# Designing a nanobody against a Mammaliicoccus DUF3846 protein

The target is a DUF3846 domain-containing protein from Mammaliicoccus.

Target sequence: MAYLFYDENTQDFKKIEREENESNLELFYKHLNSNTVQIVMFKDGITAWVDENSLLTGNYSHVHYITEDGYTSSVVGNIIFTGTKGEDTADLTNEQIEYIKNKLKIDTMSIEEYLDKNKSEYNDGI

Starting nanobody, numbered sequentially along the chain: QVQLVESGGGLVQAGGSLRLSCAASGFTYFVSASAWFRRAPGKEREFVAYIFPALDIIEYTDSVKGRFTISRDHAKNTVSLQMNSLRPEDTAVYYCAKGYSTSPYGADYWGQGTRVTVSA

A model of the two together, with the target as the first chain:
């Protein structure tokens, strides 16, 4: 199995792979619903791919806080995880899949929940 | 401690060739995009060439297509620009850049540049 897709709406992982004659870029654009992508790096050769412009375009409904060994990254929208072979994208190993599912702490909240938690701060600033 | 250093610039007659090289050091993560930009005298910096191996992307600005070739050597951690059929309008300082997205203008790291002069 090739890559791991994290659906922001279901908060479930799904294995995905390229179709015949499909590039990685085409696969990523399709699943991220985007026309630009960027990298978020994790340990053990794990790469996360996300829409580069989601915050500008509003192409997301959830915020993810991903903690690895005390470091927290935040991303929005759908996420694709891949392995690494030198400079190239590679299939995730079973160990990498277990790491993503069991060692990365992914705390997902809807944008509505995020705004509600921060509502009093903005009202106090008027 | 991360650094990009360009080399291979110089003076060449029109129709000639040069090969630029960009050495990367201090990087511990190799899934990335590399680009060449150039700045001609009195002009703004402009995109020349881009490579993102993990995505199978190679792109060139129109004025260099068929004449310039970007390539990557993972073992040496270098990116190169082979420049053939050089023209006076290719005269510029050439910069190596590295980033982590499909946008070449969003590069995170830049070299100091190497000067290319193409005489008529």
């Amino acid at each position: 199995m090739a890559y791991l897709f994290y659906d922001e709406n279901t908060q479930d992982f799904k294995k995905i792979e390229r179709e015949e004659n499909e590039s990685n870029l085409e696969l990523f654009y399709k699943h991220l619903n985007s026309n630009t992508v960027q990298i978020v790096m994790f340990k053990d050769g794990i790469t996360a791919w996300v829409d580069e412009n989601s915050l500008l375009t509003g192409n997301y409904s959830h915020v993810h806080y991903i903690t690895e060994d005390g470091y927290t990254s935040s991303v929005v929208g759908n996420i694709i995880f891949t392995g690494t072979k030198g400079e190239d994208t590679a299939d995730l190993t079973n160990e990498q899949i277990e790491y993503i599912k069991n060692k990365l702490k992914i705390d997902t909240m809807s944008i509505e929940e995020y705004l509600d938690k921060n509502k009093s701060e903005y009202n106090d600033g008027i | 401690q991360v650094q990009l250093v360009e080399s291979g610039g110089g003076l060449v007659q029109a129709g000639g060739s040069l090969r630029l090289s960009c050495a990367a050091s201090g990087f511990t993560y190799f899934v990335s995009a590399s680009a060449w930009f150039r700045r001609a005298p009195g002009k703004e910096r402009e995109f020349v060439a881009y490579i993102f191996p993990a995505l199978d992307i190679i792109e060139y600005t129109d004025s260099v297509k068929g004449r310039f070739t970007i390539s990557r050597d993972h073992a040496k951690n270098t990116v190169s620009l082979q420049m053939n059929s050089l023209r006076p309008e290719d005269t510029a300082v050439y910069y190596c850049a590295k980033g982590y997205s499909t946008s070449p203008y969003g590069a995170d790291y830049w070299g100091q540049g190497t000067r290319v002069t193409v005489s008529a």

All structures and binding outcomes here are computed predictions, not laboratory measurements.

## 1. Leucine 55 to serine

Due to the mutation of leucine 55 to serine, the predicted interaction is severely undermined. In the starting design, Leu55 of the binder's CDR2 loop rests against a hydrophobic patch of target Leu25, Phe28 and Trp49. Serine is probably too small and polar to cover it, and the candidate cannot be reliably placed on the target. Leucine stays.

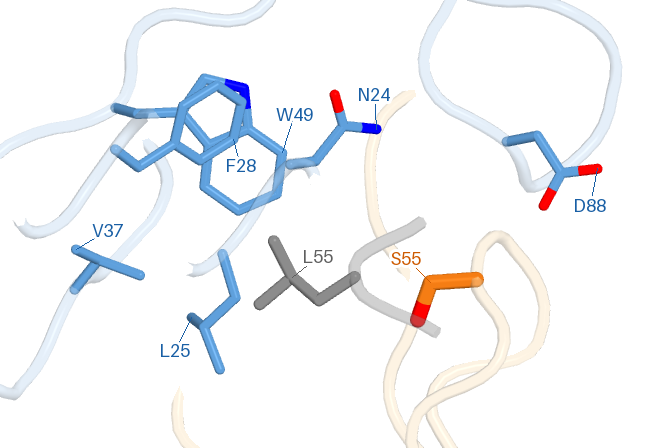
Leucine 55 to serine, overlaid on the earlier pose near target Leu25, Phe28 and Trp49, with the old side chain gray, the new orange and target residues blue. These views use one predicted model apiece and draw its polar contacts as dashes; some don't hold up in repeat predictions, and the text doesn't count them.

## 2. Serine 103 to asparagine

The serine 103 to asparagine variant is expected to gain affinity for the target. Both residues at this CDR3 position only graze target Glu52, so the contacts do not explain the gain. This candidate becomes the best design so far.

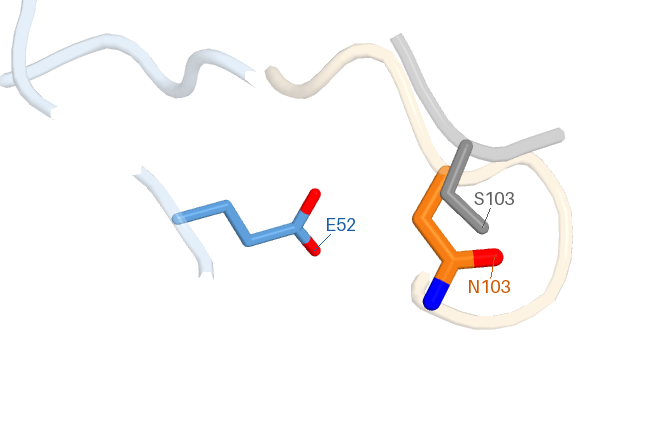
Serine 103 to asparagine, beside target Glu52.

## 3. Phenylalanine 30 to histidine, asparagine 103 to tyrosine

Mutating phenylalanine 30 to histidine and asparagine 103 to tyrosine makes predicted binding much weaker. In CDR1, Phe30 lies against target Glu87, whereas histidine only brushes Gly86 and Glu87. Binder Tyr103 makes marginal contact with target Thr36 and Glu52. Elsewhere, binder Phe52 loses target Ile39, while binder Ala54 gains a backbone hydrogen bond to target Thr89. Either mutation could be responsible, and neither is kept.

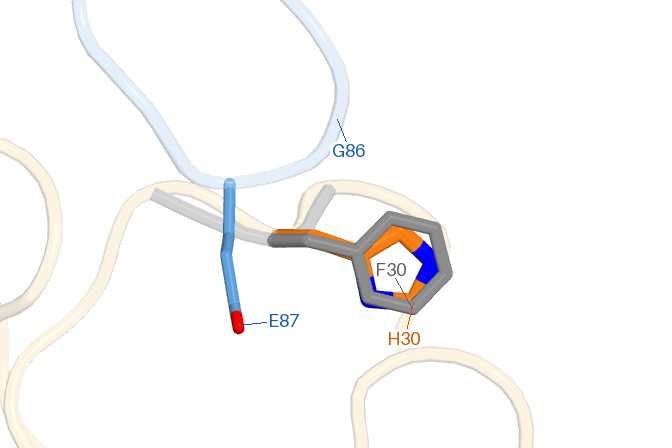
Phenylalanine 30 to histidine, beside target Gly86 and Glu87.

## 4. Alanine 54 to glycine

Per the model, alanine 54 to glycine probably impairs recognition of the target severely. Ala54 in CDR2 sits against target Asp88, and with glycine no dependable pose emerges. Removing the methyl group may both cost packing and loosen the loop. Alanine is retained.

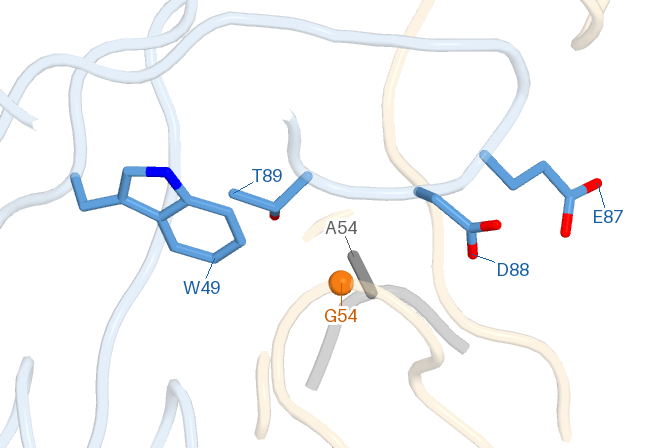
Alanine 54 to glycine, near target Trp49, Asp88 and Thr89.

## 5. Threonine 102 to phenylalanine

With threonine 102 to phenylalanine, the modelled interface is likely far worse than that of the best design so far. Thr102 in CDR3 hydrogen bonds to the backbone of target Val37 through both its backbone and its side chain. Phenylalanine lacks the hydroxyl, and its bulk may force the backbones apart. The candidate has no convincing placement and is dropped.

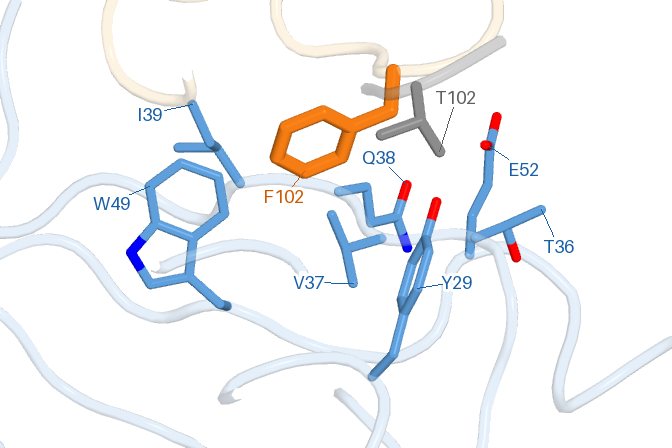
Threonine 102 to phenylalanine, overlaid on the earlier pose near target Tyr29, Val37 and Gln38.

## 6. Glycine 106 to arginine

Following mutation of glycine 106 to arginine, the target is predicted to be bound better. Gly106 in CDR3 has no lasting contact with the target, whereas arginine reaches target Glu52, packs against it and forms a salt bridge. This new charge pair plausibly explains the gain, and Arg106 joins Asn103 in the best design so far.

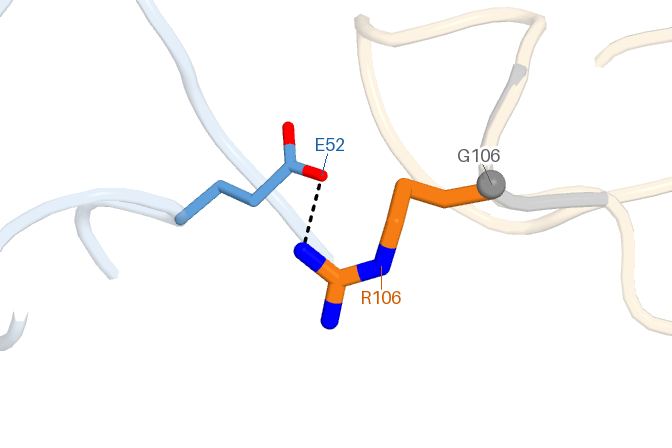
Glycine 106 to arginine, beside target Glu52.

## 7. Leucine 55 to histidine

Due to the change of leucine 55 to histidine, the computed interaction is greatly weakened. Leucine's packing with target Leu25, Phe28 and Trp49 gives way to an uncertain pose. Histidine is much closer to leucine in size than serine is, which suggests that this patch also needs a nonpolar partner of suitable shape. The mutation is discarded.

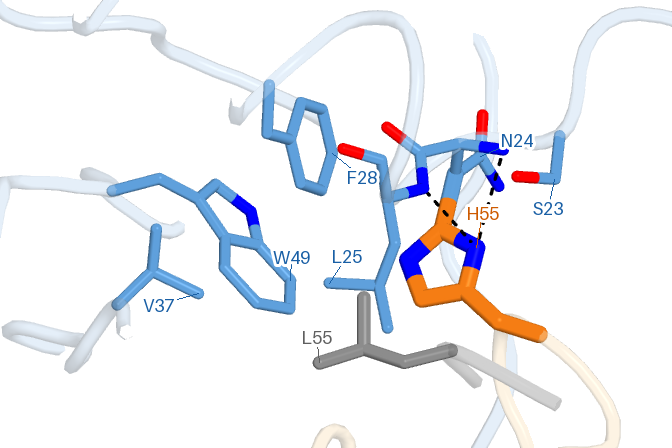
Leucine 55 to histidine, near target Leu25, Phe28 and Trp49.

## 8. Serine 101 to asparagine

The serine 101 to asparagine variant is predicted to lose much of its affinity. In CDR3, both residues touch target Gln38 and Glu52, but only serine hydrogen bonds to Glu52. The longer amide probably cannot reproduce the hydroxyl's geometry. Although binder Ala54 gains contact with target Trp49, serine stays.

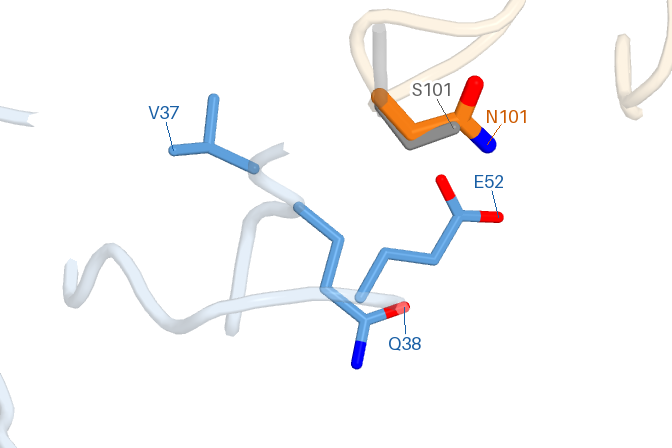
Serine 101 to asparagine, near target Val37, Gln38 and Glu52.

## 9. Leucine 55 to valine, asparagine 103 to arginine

Together, leucine 55 to valine and asparagine 103 to arginine make predicted binding weaker. Valine preserves contact with target Leu25, Phe28 and Trp49, and arginine turns a glancing contact with target Glu52 into a salt bridge. Binder Ala54 also gains contacts with target Trp49 and Thr89.

However, binder Phe30 and Val31 both lose target Glu87, and Val31 also loses target Trp49. These losses may outweigh the gains, though they cannot be assigned to either mutation alone. The pair is set aside.

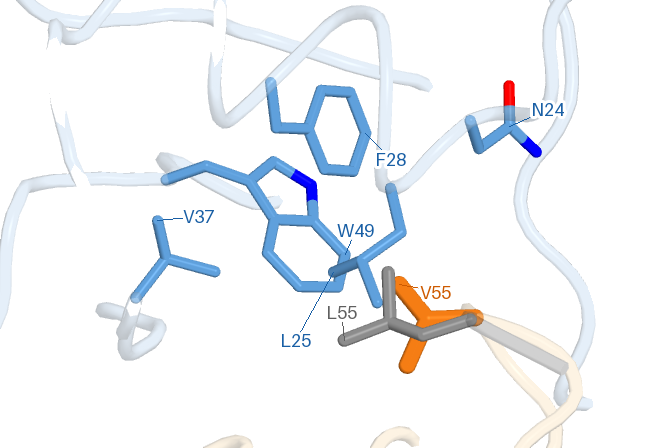
Leucine 55 to valine, near target Leu25, Phe28 and Trp49.

## 10. Tyrosine 29 to serine

Per the model, mutating binder tyrosine 29 to serine probably harms recognition greatly. This CDR1 tyrosine covers target Ile39 and Met41 and hydrogen bonds to Thr47, whereas serine reaches only Met41. Binder Val31 and Phe52 also lose target Glu87 and Ile39, respectively. Losing the ring seems to cost more than binder Ala54 recovers through added contacts with target Trp49 and Thr89. The candidate is dropped.

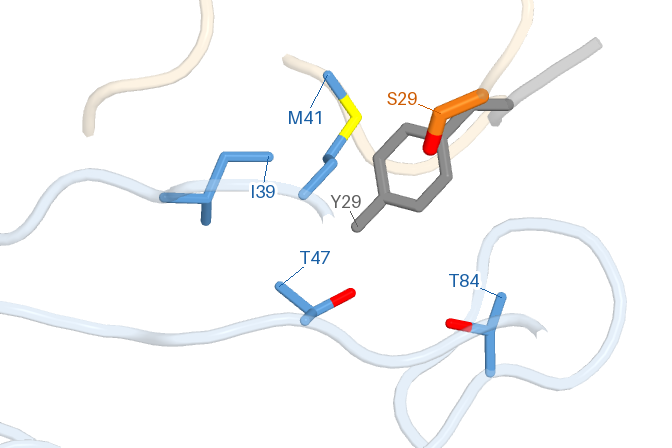
Tyrosine 29 to serine, near target Ile39, Met41 and Thr47.

## 11. Tyrosine 29 to tryptophan, leucine 55 to valine

With tyrosine 29 to tryptophan and leucine 55 to valine, the modelled interface is likely better than that of the best design so far. Tryptophan gives up the hydrogen bond to target Thr47 but spreads across Ile39, Val40 and Met41. Valine keeps leucine's hydrophobic partners.

The rest of CDR1 changes partners too. Phe30 trades target Glu87 for Met41 and Thr84, and Val31 trades target Trp49 and Glu87 for Met41. Broader nonpolar packing around Met41 may explain the gain, but neither mutation is tested alone. Both are carried forward.

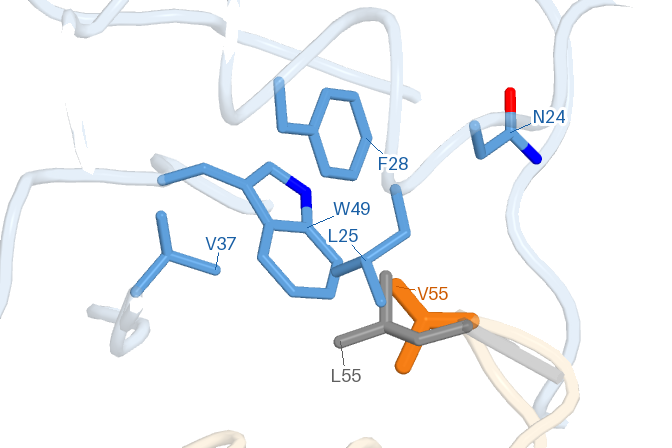
Leucine 55 to valine, among target Leu25, Phe28, Val37 and Trp49.

## 12. Asparagine 103 to tyrosine

Following mutation of asparagine 103 to tyrosine, the target is expected to be bound far worse. Both side chains merely skim target Thr36 and Glu52, and binder Phe30 loses target Met41. These contacts hardly explain so large a decline, but the result suggests that Tyr103 also hurts candidate 3. Asparagine stays.

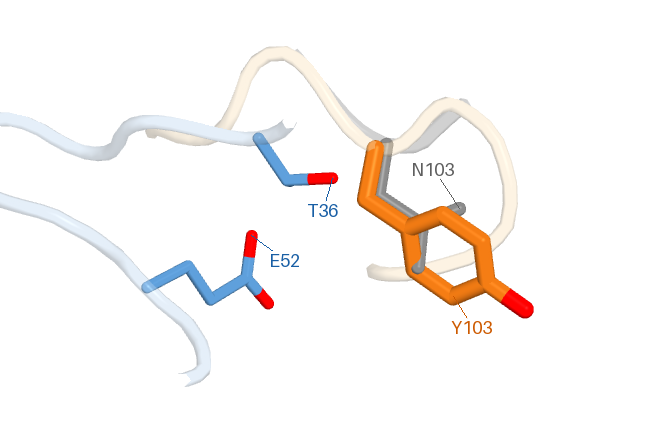
Asparagine 103 to tyrosine, beside target Thr36 and Glu52.

## 13. Serine 101 to tyrosine, asparagine 103 to phenylalanine

Due to serine 101 to tyrosine and asparagine 103 to phenylalanine, the predicted interaction is badly undermined. Beforehand, Ser101 hydrogen bonds to target Glu52 and Asn103 lies at the fringe of the interface; afterward, the binder's position is uncertain. The two rings may crowd this polar region, though their effects cannot be separated. Neither is kept.

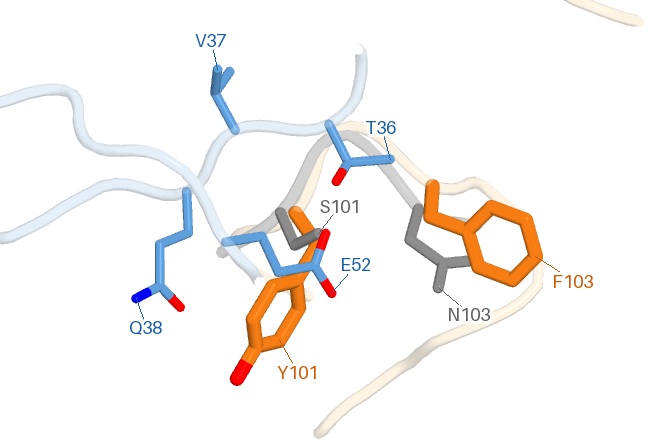
Serine 101 to tyrosine and asparagine 103 to phenylalanine, near target Thr36, Gln38 and Glu52.

## 14. Valine 55 to tyrosine

The valine 55 to tyrosine variant is expected to lose a great deal of affinity. Valine fits against target Leu25, Phe28 and Trp49, whereas tyrosine yields no trustworthy pose. Taken with serine and histidine, this points to a preference for a compact aliphatic side chain. Valine remains.

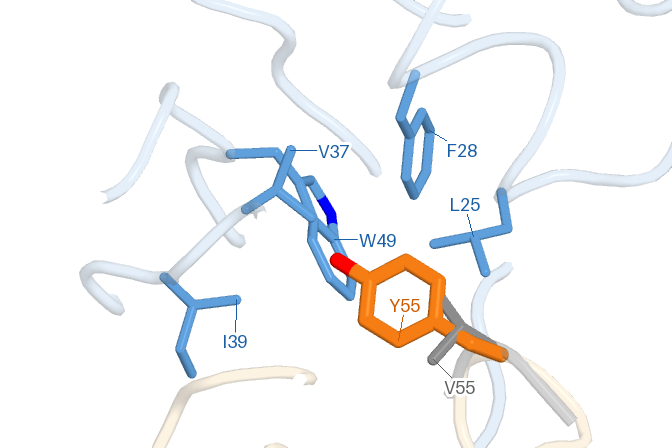
Valine 55 to tyrosine, overlaid on the earlier pose near target Leu25, Phe28 and Trp49.

## 15. Valine 31 to leucine

Mutating valine 31 to leucine makes computed binding much weaker. Val31 in CDR1 contacts target Ile39, Met41 and Thr84. Leucine keeps Thr84 but exchanges the hydrophobic partners for Thr47 and Glu87, and binder Trp29 loses target Val40. The longer side chain probably does not fit the same space and shifts the loop. The mutation is rejected.

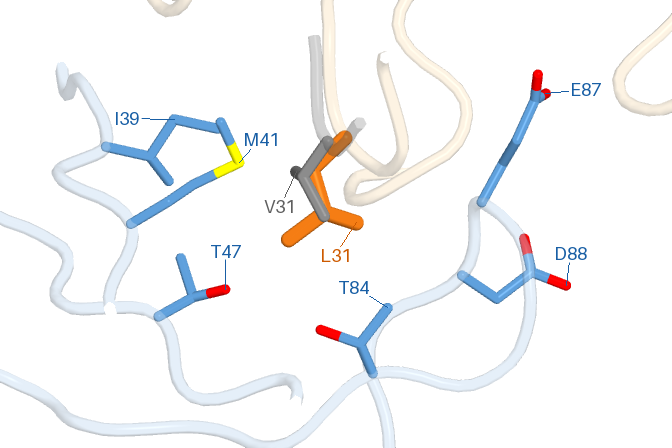
Valine 31 to leucine, near target Ile39, Met41, Thr47, Thr84 and Glu87.

## The final design and what the target favors

Candidate 11 is the best overall, with a confidently modelled interface and far better predicted binding than the start. It carries tyrosine 29 to tryptophan, leucine 55 to valine, serine 103 to asparagine and glycine 106 to arginine.

Final sequence: QVQLVESGGGLVQAGGSLRLSCAASGFTWFVSASAWFRRAPGKEREFVAYIFPAVDIIEYTDSVKGRFTISRDHAKNTVSLQMNSLRPEDTAVYYCAKGYSTNPYRADYWGQGTRVTVSA

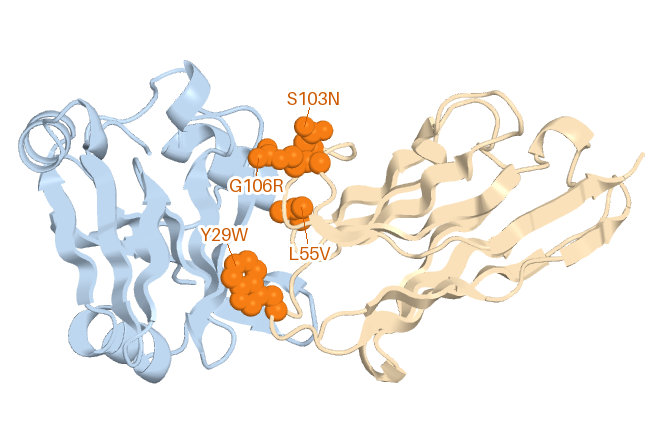
The final complex, with the target pale blue, the binder pale orange and side chains that differ from the start as orange spheres.

The predictions favor well-fitted nonpolar side chains on two target patches. Around target Ile39 and Met41, they favor a large aromatic residue at binder position 29, alongside Phe30 and a compact valine at 31. Around target Leu25, Phe28 and Trp49, they favor leucine or valine at binder position 55, with alanine at 54.

In CDR3, the favored contacts are mainly polar. Tyr100 and Thr102 pair with the target backbone at Ile39 and Val37, while the small hydroxyl of Ser101 and the positive charge of Arg106 engage target Glu52. Asparagine is preferred at 103, for reasons the contacts leave open. Framework Arg72 and His74 contact target Glu87, although no candidate tests them.

The predictions disfavor polar or aromatic residues at binder position 55, serine at 29, glycine at 54, and larger side chains at 31 and 101 to 103, even when the increase is as modest as valine to leucine.